Scientist: Which surface of the target does the binder cover?

Colleague: A helix near the C terminus, the tail that follows it, and a patch of helix near the N terminus. The target is a DUF4129 domain-containing protein from Streptomyces, possibly just one domain of it, and the binder is a nanobody. All structures and changes in binding here come from computation, with nothing measured.

Scientist: The target sequence is: MALLLRALEEALCRYWQGRKPQLARCPPHAQALCLESYADPDTARRWSATWAGLSRACHYHGYELAPTHAELCAWRDDVERVIGALAPRTR

The starting nanobody is: EVQLVESGGGLVQPGGSLRLSCVGSGRSLSDYILGWYRQAPGQEPEFLARILTFGGTDYADSVKGRFTISRDLAKSTVYLQMDYLKPEDTAVYYCNALDVMTFDSAWGQGTQVTVSS

A model of the two together, with the target as the first chain:
């Protein structure tokens, strides 16, 4: 869960580093807000929803059931959709 | 690193079908988000389709219902089935493999698709 959260944040940071590097230095939610406002609102909403779900899941330990295989696959699927949408379209 | 080689492009009549193949070597394709893009001269590259490491797919609205991405991991190959082709589909088609751990991409050299009478 923490690794997937980090992957989401890294993907967004890399997106801005290639376009407006000053935004890559901002906090992740500020980067997502800029993505929503000035570029790709659908991807930004998906990023934020996935980030929130993973953040809640990271508090899931000790006395609660581990995620099922299906839940883990669904969260990873959501992360990969966002990573794909943020990836560069050229070399 | 993974190396990608596209094939299957060519000349096809409007309304026809074509299947593109992209063969990977060097590493298993199972750990990559795999995608197809196209670029017409003077245009920006266009996303068409991707298949995720667990098998889920995404499509651009412009090709939904006409194009289908699939893969055969045993043959290290990703496919793009293109149906109901239009002259507007004329472009160079590229496959891409995105490493979900490093965010590095590998690109093929491209294969030309021409849709014309």
């Amino acid at each position: 869960m923490a690794l997937l959260l980090r992957a989401l944040e890294e993907a967004l940071c890399r997106y801005w580093q290639g376009r407006k590097p000053q935004l890559a230095r901002c906090p992740p939610h500020a980067q997502a807000l800029c993505l929503e406002s000035y570029a790709d609102p659908d991807t930004a909403r998906r990023w934020s929803a996935t980030w929130a779900g993973l953040s809640r899941a990271c508090h899931y330990h000790g006395y609660e059931l581990a995620p099922t295989h299906a839940e883990l696959c669904a969260w990873r699927d959501d992360v990969e959709r966002v990573i794909g949408a943020l990836a560069p379209r050229t070399r | 690193e993974v190396q990608l080689v596209e094939s299957g492009g060519g000349l096809v009549q409007p309304g026809g079908s074509l299947r593109l193949s992209c063969v990977g070597s060097g590493r298993s394709l199972s750990d990559y988000i795999l995608g197809w893009y196209r670029q017409a001269p003077g245009q920006e590259p266009e996303f068409l389709a991707r298949i995720l490491t667990f098998g889920g797919t995404d499509y651009a609205d412009s090709v939904k219902g006409r194009f289908t991405i699939s893969r055969d991991l045993a043959k290290s190959t990703v496919y793009l089935q293109m149906d109901y082709l239009k002259p507007e589909d004329t472009a160079v088609y590229y496959c891409n493999a995105l490493d979900v751990m490093t965010f590095d991409s590998a690109w093929g050299q491209g294969t030309q698709v021409t849709v014309s009478s």

I number each chain sequentially, without an antibody scheme. Each design puts a mutation into the incumbent, the best nanobody so far. Would D58A, in CDR2, count as affinity maturation?

Colleague: No, it is predicted to erode affinity. Binder D58 forms a salt bridge with target R81, while alanine has no charge and keeps no steady contact. Binder F103 also loses touch with target A11. The missing charge pair is the likeliest cause.

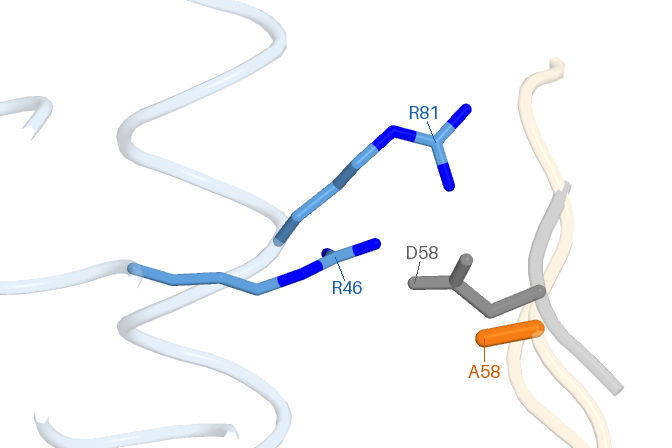
D58A near target R46 and R81, with the old side chain in gray, the new one in orange and target residues in blue. In every panel, a dashed line is a polar contact in that particular model; the discussion ignores those that don't recur across predictions.

Scientist: I only have budget for variants that improve binding. Does D58F qualify?

Colleague: It doesn't; predicted binding falls sharply. The salt bridge to target R81 is gone, and no reliable bound arrangement emerges. A bulky ring may be harder to accommodate here than a small alanine.

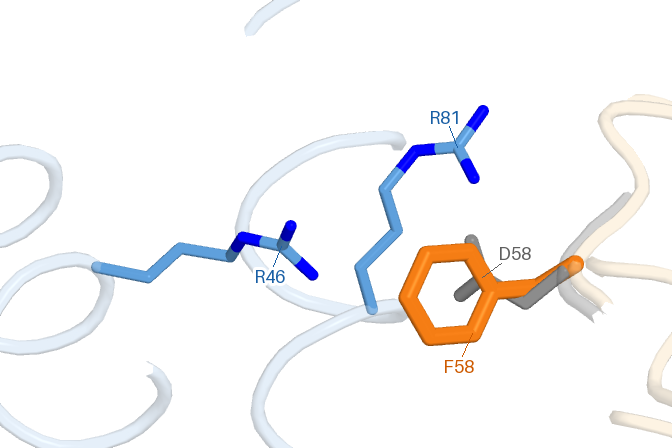
D58F overlaid on the incumbent's pose, near target R46 and R81.

Scientist: Does L52N, also in CDR2, weaken or strengthen the association?

Colleague: It is predicted to weaken it. Binder L52 lies against target D77, E80 and R81, whose side chains offer nonpolar carbons beneath their charged tips. Asparagine hydrogen-bonds to D77 and still touches E80, but loses R81. The bond apparently cannot replace leucine's broader packing.

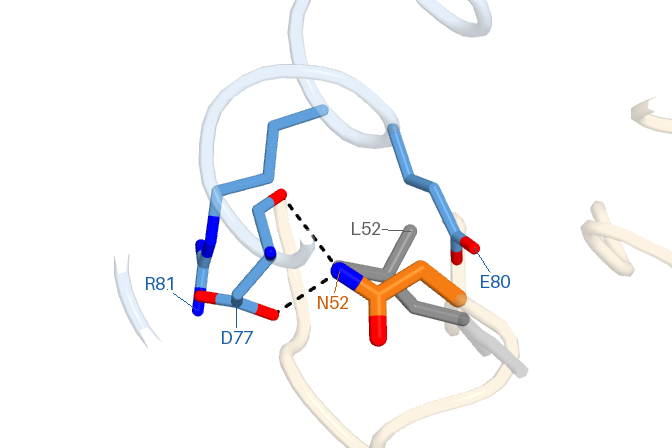
L52N with target D77, E80 and R81.

Scientist: What happens to binding when the nanobody carries D58Y?

Colleague: It probably deteriorates badly. Tyrosine has a hydroxyl but lacks the negative charge that pairs with target R81, and the complex cannot be placed with confidence. Both aromatic rings fare worse than alanine, suggesting that bulk adds to the cost.

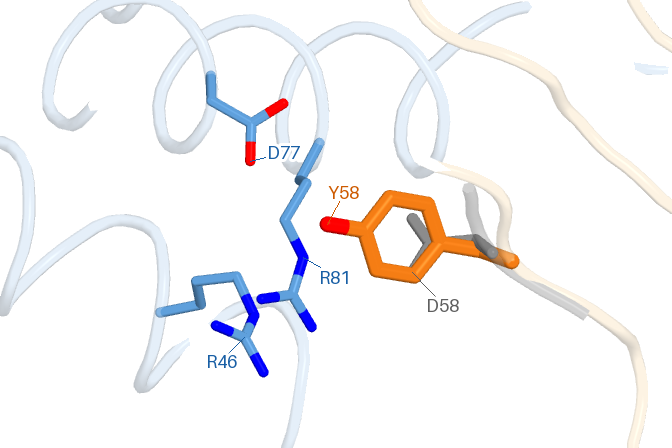
D58Y with target R46, D77 and R81.

Scientist: Would swapping the incumbent for I33F, in CDR1, improve our hit?

Colleague: No, it is a predicted setback. Binder I33 rests on target E80, and phenylalanine also reaches I83 and G84. Contacts shift elsewhere: binder Y37, F47 and F54 gain ones with target P88, R89 and R81, respectively, while F54 leaves target R76 and binder W107 leaves target R89 and T90. The ring may nudge the nanobody into a poorer fit.

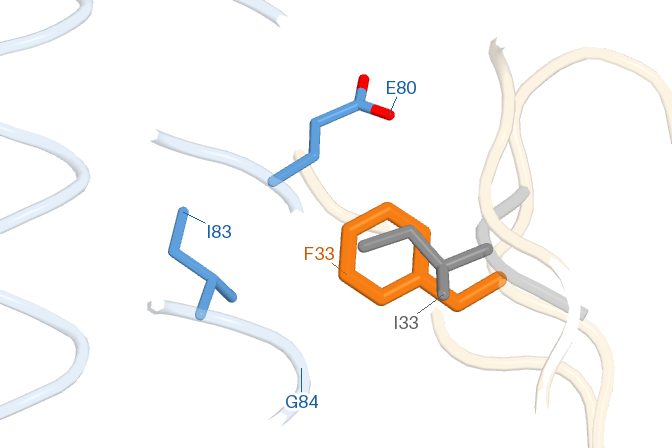
I33F with target E80, I83 and G84.

Scientist: Where does D58N land relative to the incumbent?

Colleague: Below it, by prediction. Asparagine is nearly the shape of aspartate but neutral, and the salt bridge to target R81 fades to a glancing touch. A new backbone hydrogen bond from binder T102 to target R14 doesn't make up the difference. This is the clearest hint that the charge itself matters.

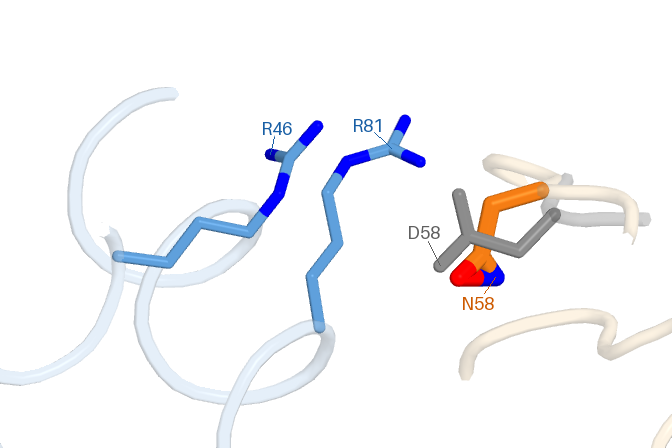
D58N near target R46 and R81.

Scientist: Would L52Q be considered an affinity-maturing change?

Colleague: No, modelled affinity drops steeply. Leucine's packing across target D77, E80 and R81 gives way to an uncertain pose. Both amides do worse than leucine, so a nonpolar side chain seems preferred, though the contacts can't say why glutamine costs more.

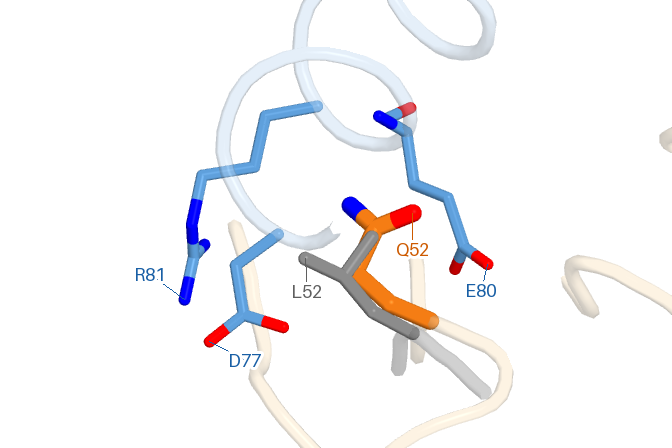
L52Q with target D77, E80 and R81.

Scientist: Does L98M, in CDR3, qualify for my budget?

Colleague: It doesn't; expected binding goes down. Binder L98 makes a hydrophobic contact with target I83. Methionine keeps it and extends to target A87, so lost contacts don't explain the decline. Perhaps the compact leucine simply fits better.

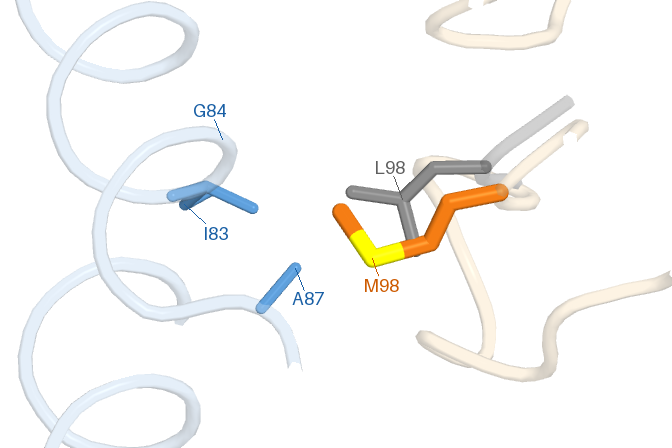
L98M with target I83, G84 and A87.

Scientist: Does G56L, in CDR2, strengthen or weaken the association?

Colleague: It weakens it greatly in the prediction. Binder G56 only grazes target R81, yet with leucine there is no dependable pose. Glycine takes little room and permits backbone angles that other residues resist, and the loop may need either property.

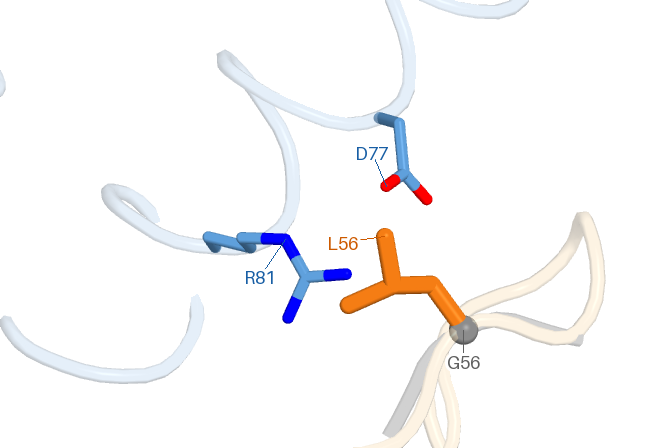
G56L overlaid on the incumbent's pose, near target D77 and R81.

Scientist: What happens to binding with I33K?

Colleague: It probably deteriorates a great deal. Isoleucine packs against target E80, and although lysine could in principle pair with that acid, no convincing complex forms. A long, charged side chain may be a poor match for a spot that uses nonpolar packing.

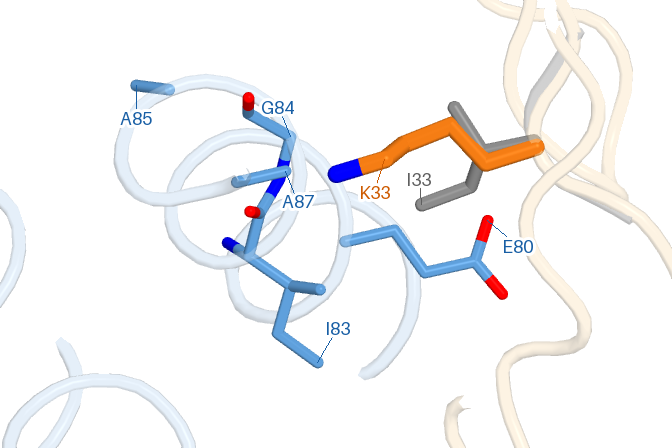
I33K overlaid on the incumbent's pose, near target E80, I83, G84, A85 and A87.

Scientist: Would trading the incumbent for R50Q, in CDR2, improve our hit?

Colleague: No, the prediction is a setback. Binder R50 lies over target G84 and hydrogen-bonds to its backbone. Glutamine keeps the packing but loses the bond, which suggests that arginine's reach and its hydrogen-bond donors matter.

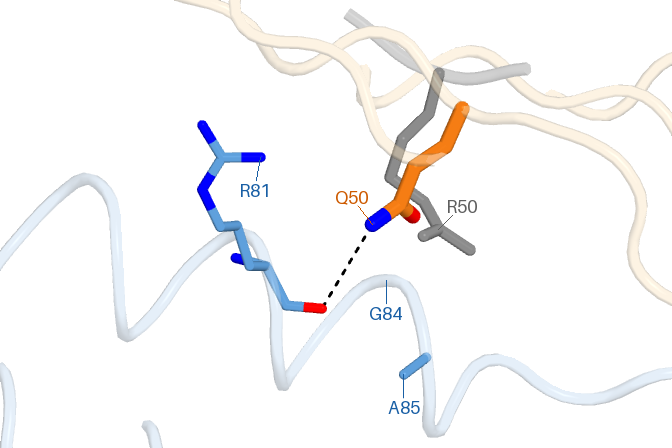
R50Q with target R81, G84 and A85.

Scientist: Where does I33P land against the incumbent?

Colleague: About on par in the prediction, so the incumbent stays. Proline, compact and nonpolar, touches target E80 as isoleucine does. Backbone hydrogen bonds appear from binder P45 to target R89 and from binder F54 and G56 to target D77. Meanwhile binder T57 loses its bond to target R81, and binder P45 and T53 lose packing against target T90 and E80, respectively. The exchanges seem to cancel.

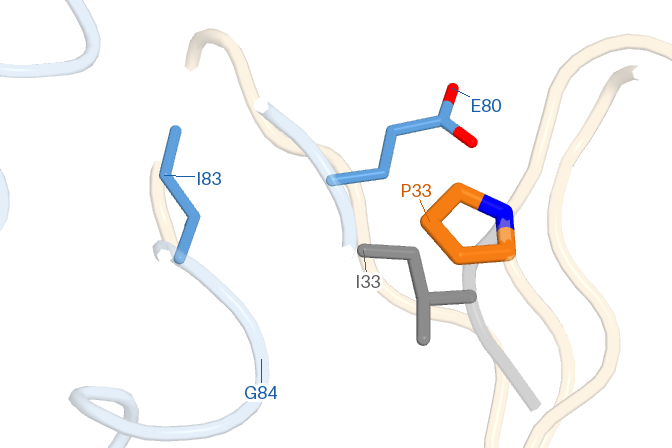
I33P with target E80, I83 and G84.

Scientist: Would R50L mature affinity?

Colleague: No, it severely erodes predicted affinity. Leucine's side chain cannot make arginine's hydrogen bond to the backbone of target G84, and the pose becomes unreliable. Hydrophobic bulk seems an even poorer substitute than polar glutamine.

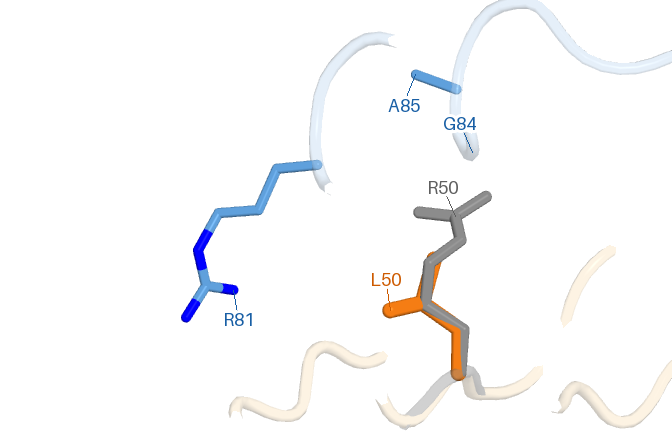
R50L overlaid on the incumbent's pose, near target R81, G84 and A85.

Scientist: Is S105Q, in CDR3, worth my budget?

Colleague: It is; predicted binding goes up, and this design becomes the incumbent. Binder S105 has no lasting target contact, whereas the longer glutamine hydrogen-bonds to the backbone of P88 in the target's tail. Binder I33 also gains packing with target I83, and binder T53 a bond to target R76, while binder P45 and W107 stop packing against target T90. Securing the tail through a previously idle position plausibly helps.

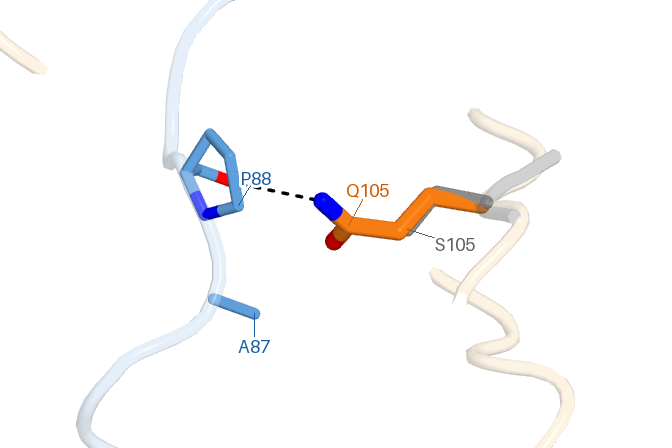
S105Q with target A87 and P88.

Scientist: With Q105 in place, does L98F weaken or strengthen the association?

Colleague: It is expected to weaken it. Like methionine, phenylalanine keeps target I83 and adds A87. The recent contacts from binder I33 to target I83 and from binder T53 to target R76 disappear. Both replacements reach farther and do worse, so leucine may already be the size that fits.

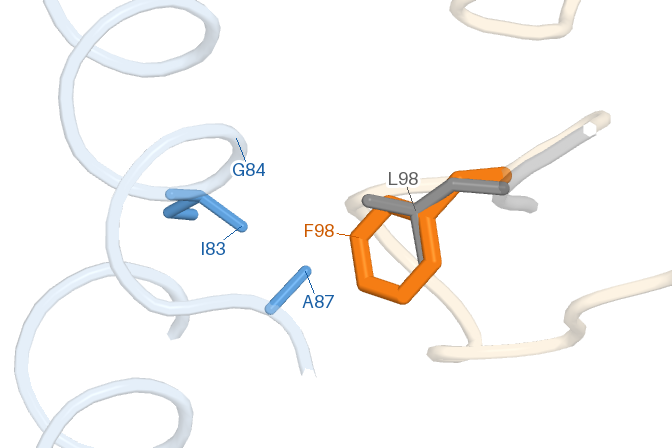
L98F with target I83, G84 and A87.

Scientist: What happens to binding when CDR2 carries F54S?

Colleague: It probably improves, and this design takes over as incumbent, keeping Q105. Binder F54 packs against target C73 and R76; serine gives that up and hydrogen-bonds to target D77. The bonds from binder T53 to target R76 and from binder T57 to target R81 are lost too. A small hydroxyl may suit this charged stretch better than a ring, and here D77 gains a partner while binder L52 stays in place.

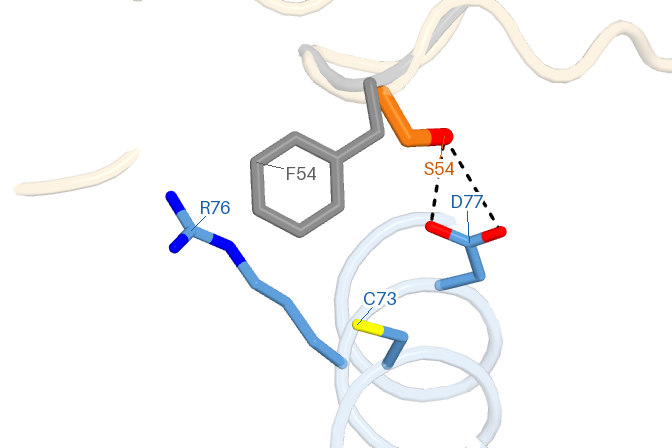
F54S with target C73, R76 and D77.

Scientist: Would replacing that incumbent with its R50G variant improve our hit?

Colleague: No, it is a large predicted setback. Without a side chain, the position loses both its packing and its hydrogen bond at target G84, and binder I33 comes away from target I83. Glutamine, leucine and glycine all lack that bond, which points to arginine as an anchor.

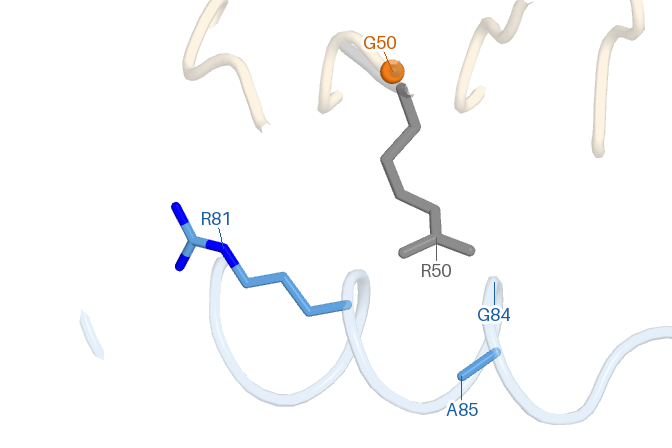
R50G with target R81, G84 and A85.

Scientist: Where does F103I, in CDR3, land relative to the incumbent?

Colleague: It is predicted to land below. Binder F103 bridges two target helices, touching A7, E10, A11 and R14 on one and I83 on the other. Isoleucine keeps those partners, and target R14 even gains backbone hydrogen bonds from binder residues 102 and 103 and a salt bridge from binder D104. The only loss is binder I33 against target I83. The contacts don't readily explain the result, though a broad ring may fill the space better.

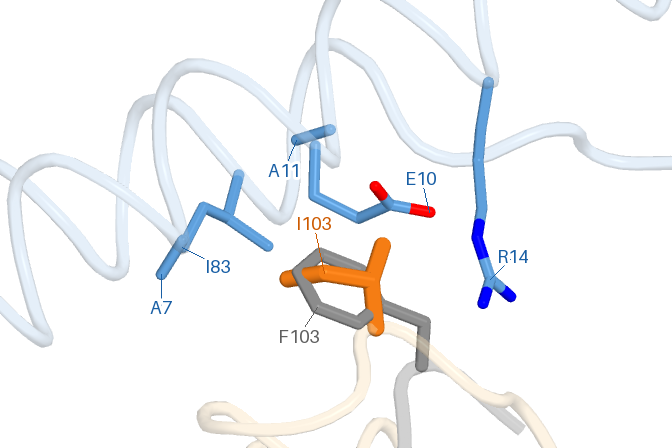
F103I with target A7, E10, A11, R14 and I83.

Scientist: Would T53R, in CDR2, be an affinity-maturing change?

Colleague: No, predicted affinity stays about flat, and the incumbent remains. Binder T53 packs against target E80 and hydrogen-bonds to it through both backbone and side chain. Arginine keeps the packing and backbone bond and forms a salt bridge with E80, but brings its positive charge close to target R76. Binder D58 also loses its hold on target R81, and binder I33 on target I83. The new charge pair may just offset those costs.

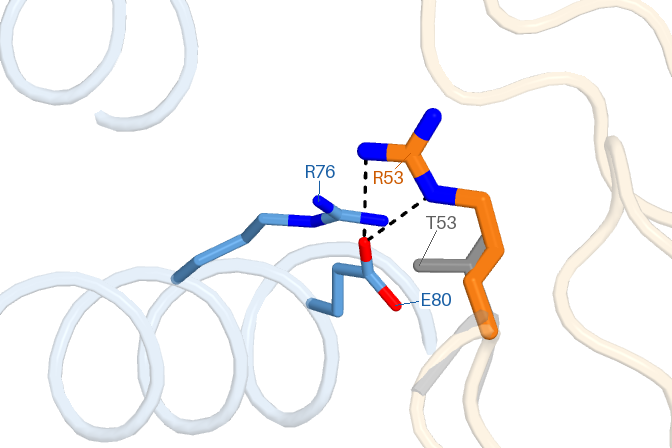
T53R with target R76 and E80.

Scientist: Which design is best overall?

Colleague: The one carrying S105Q and F54S. It has a confidently modelled interface and is predicted to bind far better than the starting nanobody.

Its sequence is: EVQLVESGGGLVQPGGSLRLSCVGSGRSLSDYILGWYRQAPGQEPEFLARILTSGGTDYADSVKGRFTISRDLAKSTVYLQMDYLKPEDTAVYYCNALDVMTFDQAWGQGTQVTVSS

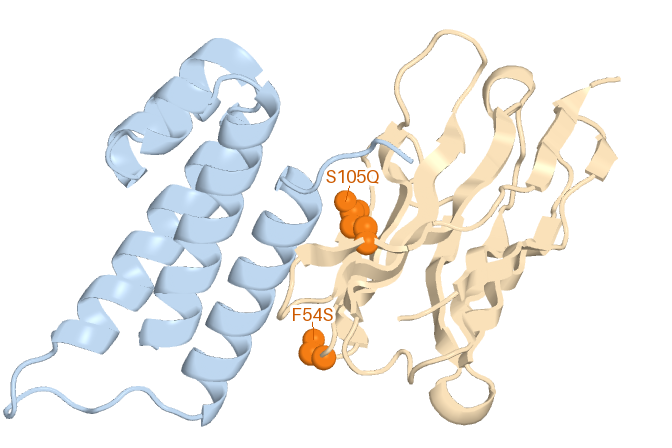
The whole final complex, with the target in pale blue, the binder in pale orange and the side chains that differ from the start as orange spheres.

Scientist: So what does this target want from a binder?

Colleague: Along the target helix from D77 to G84, the predictions favor a mix of polar anchors and modest nonpolar packing. The anchors are binder R50 on the backbone of target G84, an acid at binder 58 facing target R81, a small hydroxyl at binder 54 for target D77, and binder T53 on target E80, where arginine does about as well. For packing, they favor leucine at binder 52 and 98, a compact nonpolar residue at 33, and an aromatic ring at 103 between the helices.

At the target's tail, they favor glutamine at binder 105, reaching the backbone of P88. Binder framework residues Y37, P45, Y94 and W107 also meet the target from R89 to R91, though no mutation tests them.

The predictions argue against replacing binder R50, neutralizing D58 or putting a ring there, amides at 52, leucine in place of G56, lysine or phenylalanine at 33, and longer side chains at 98. Extra contacts alone are a poor guide, since several designs gain them and are still predicted to bind less well.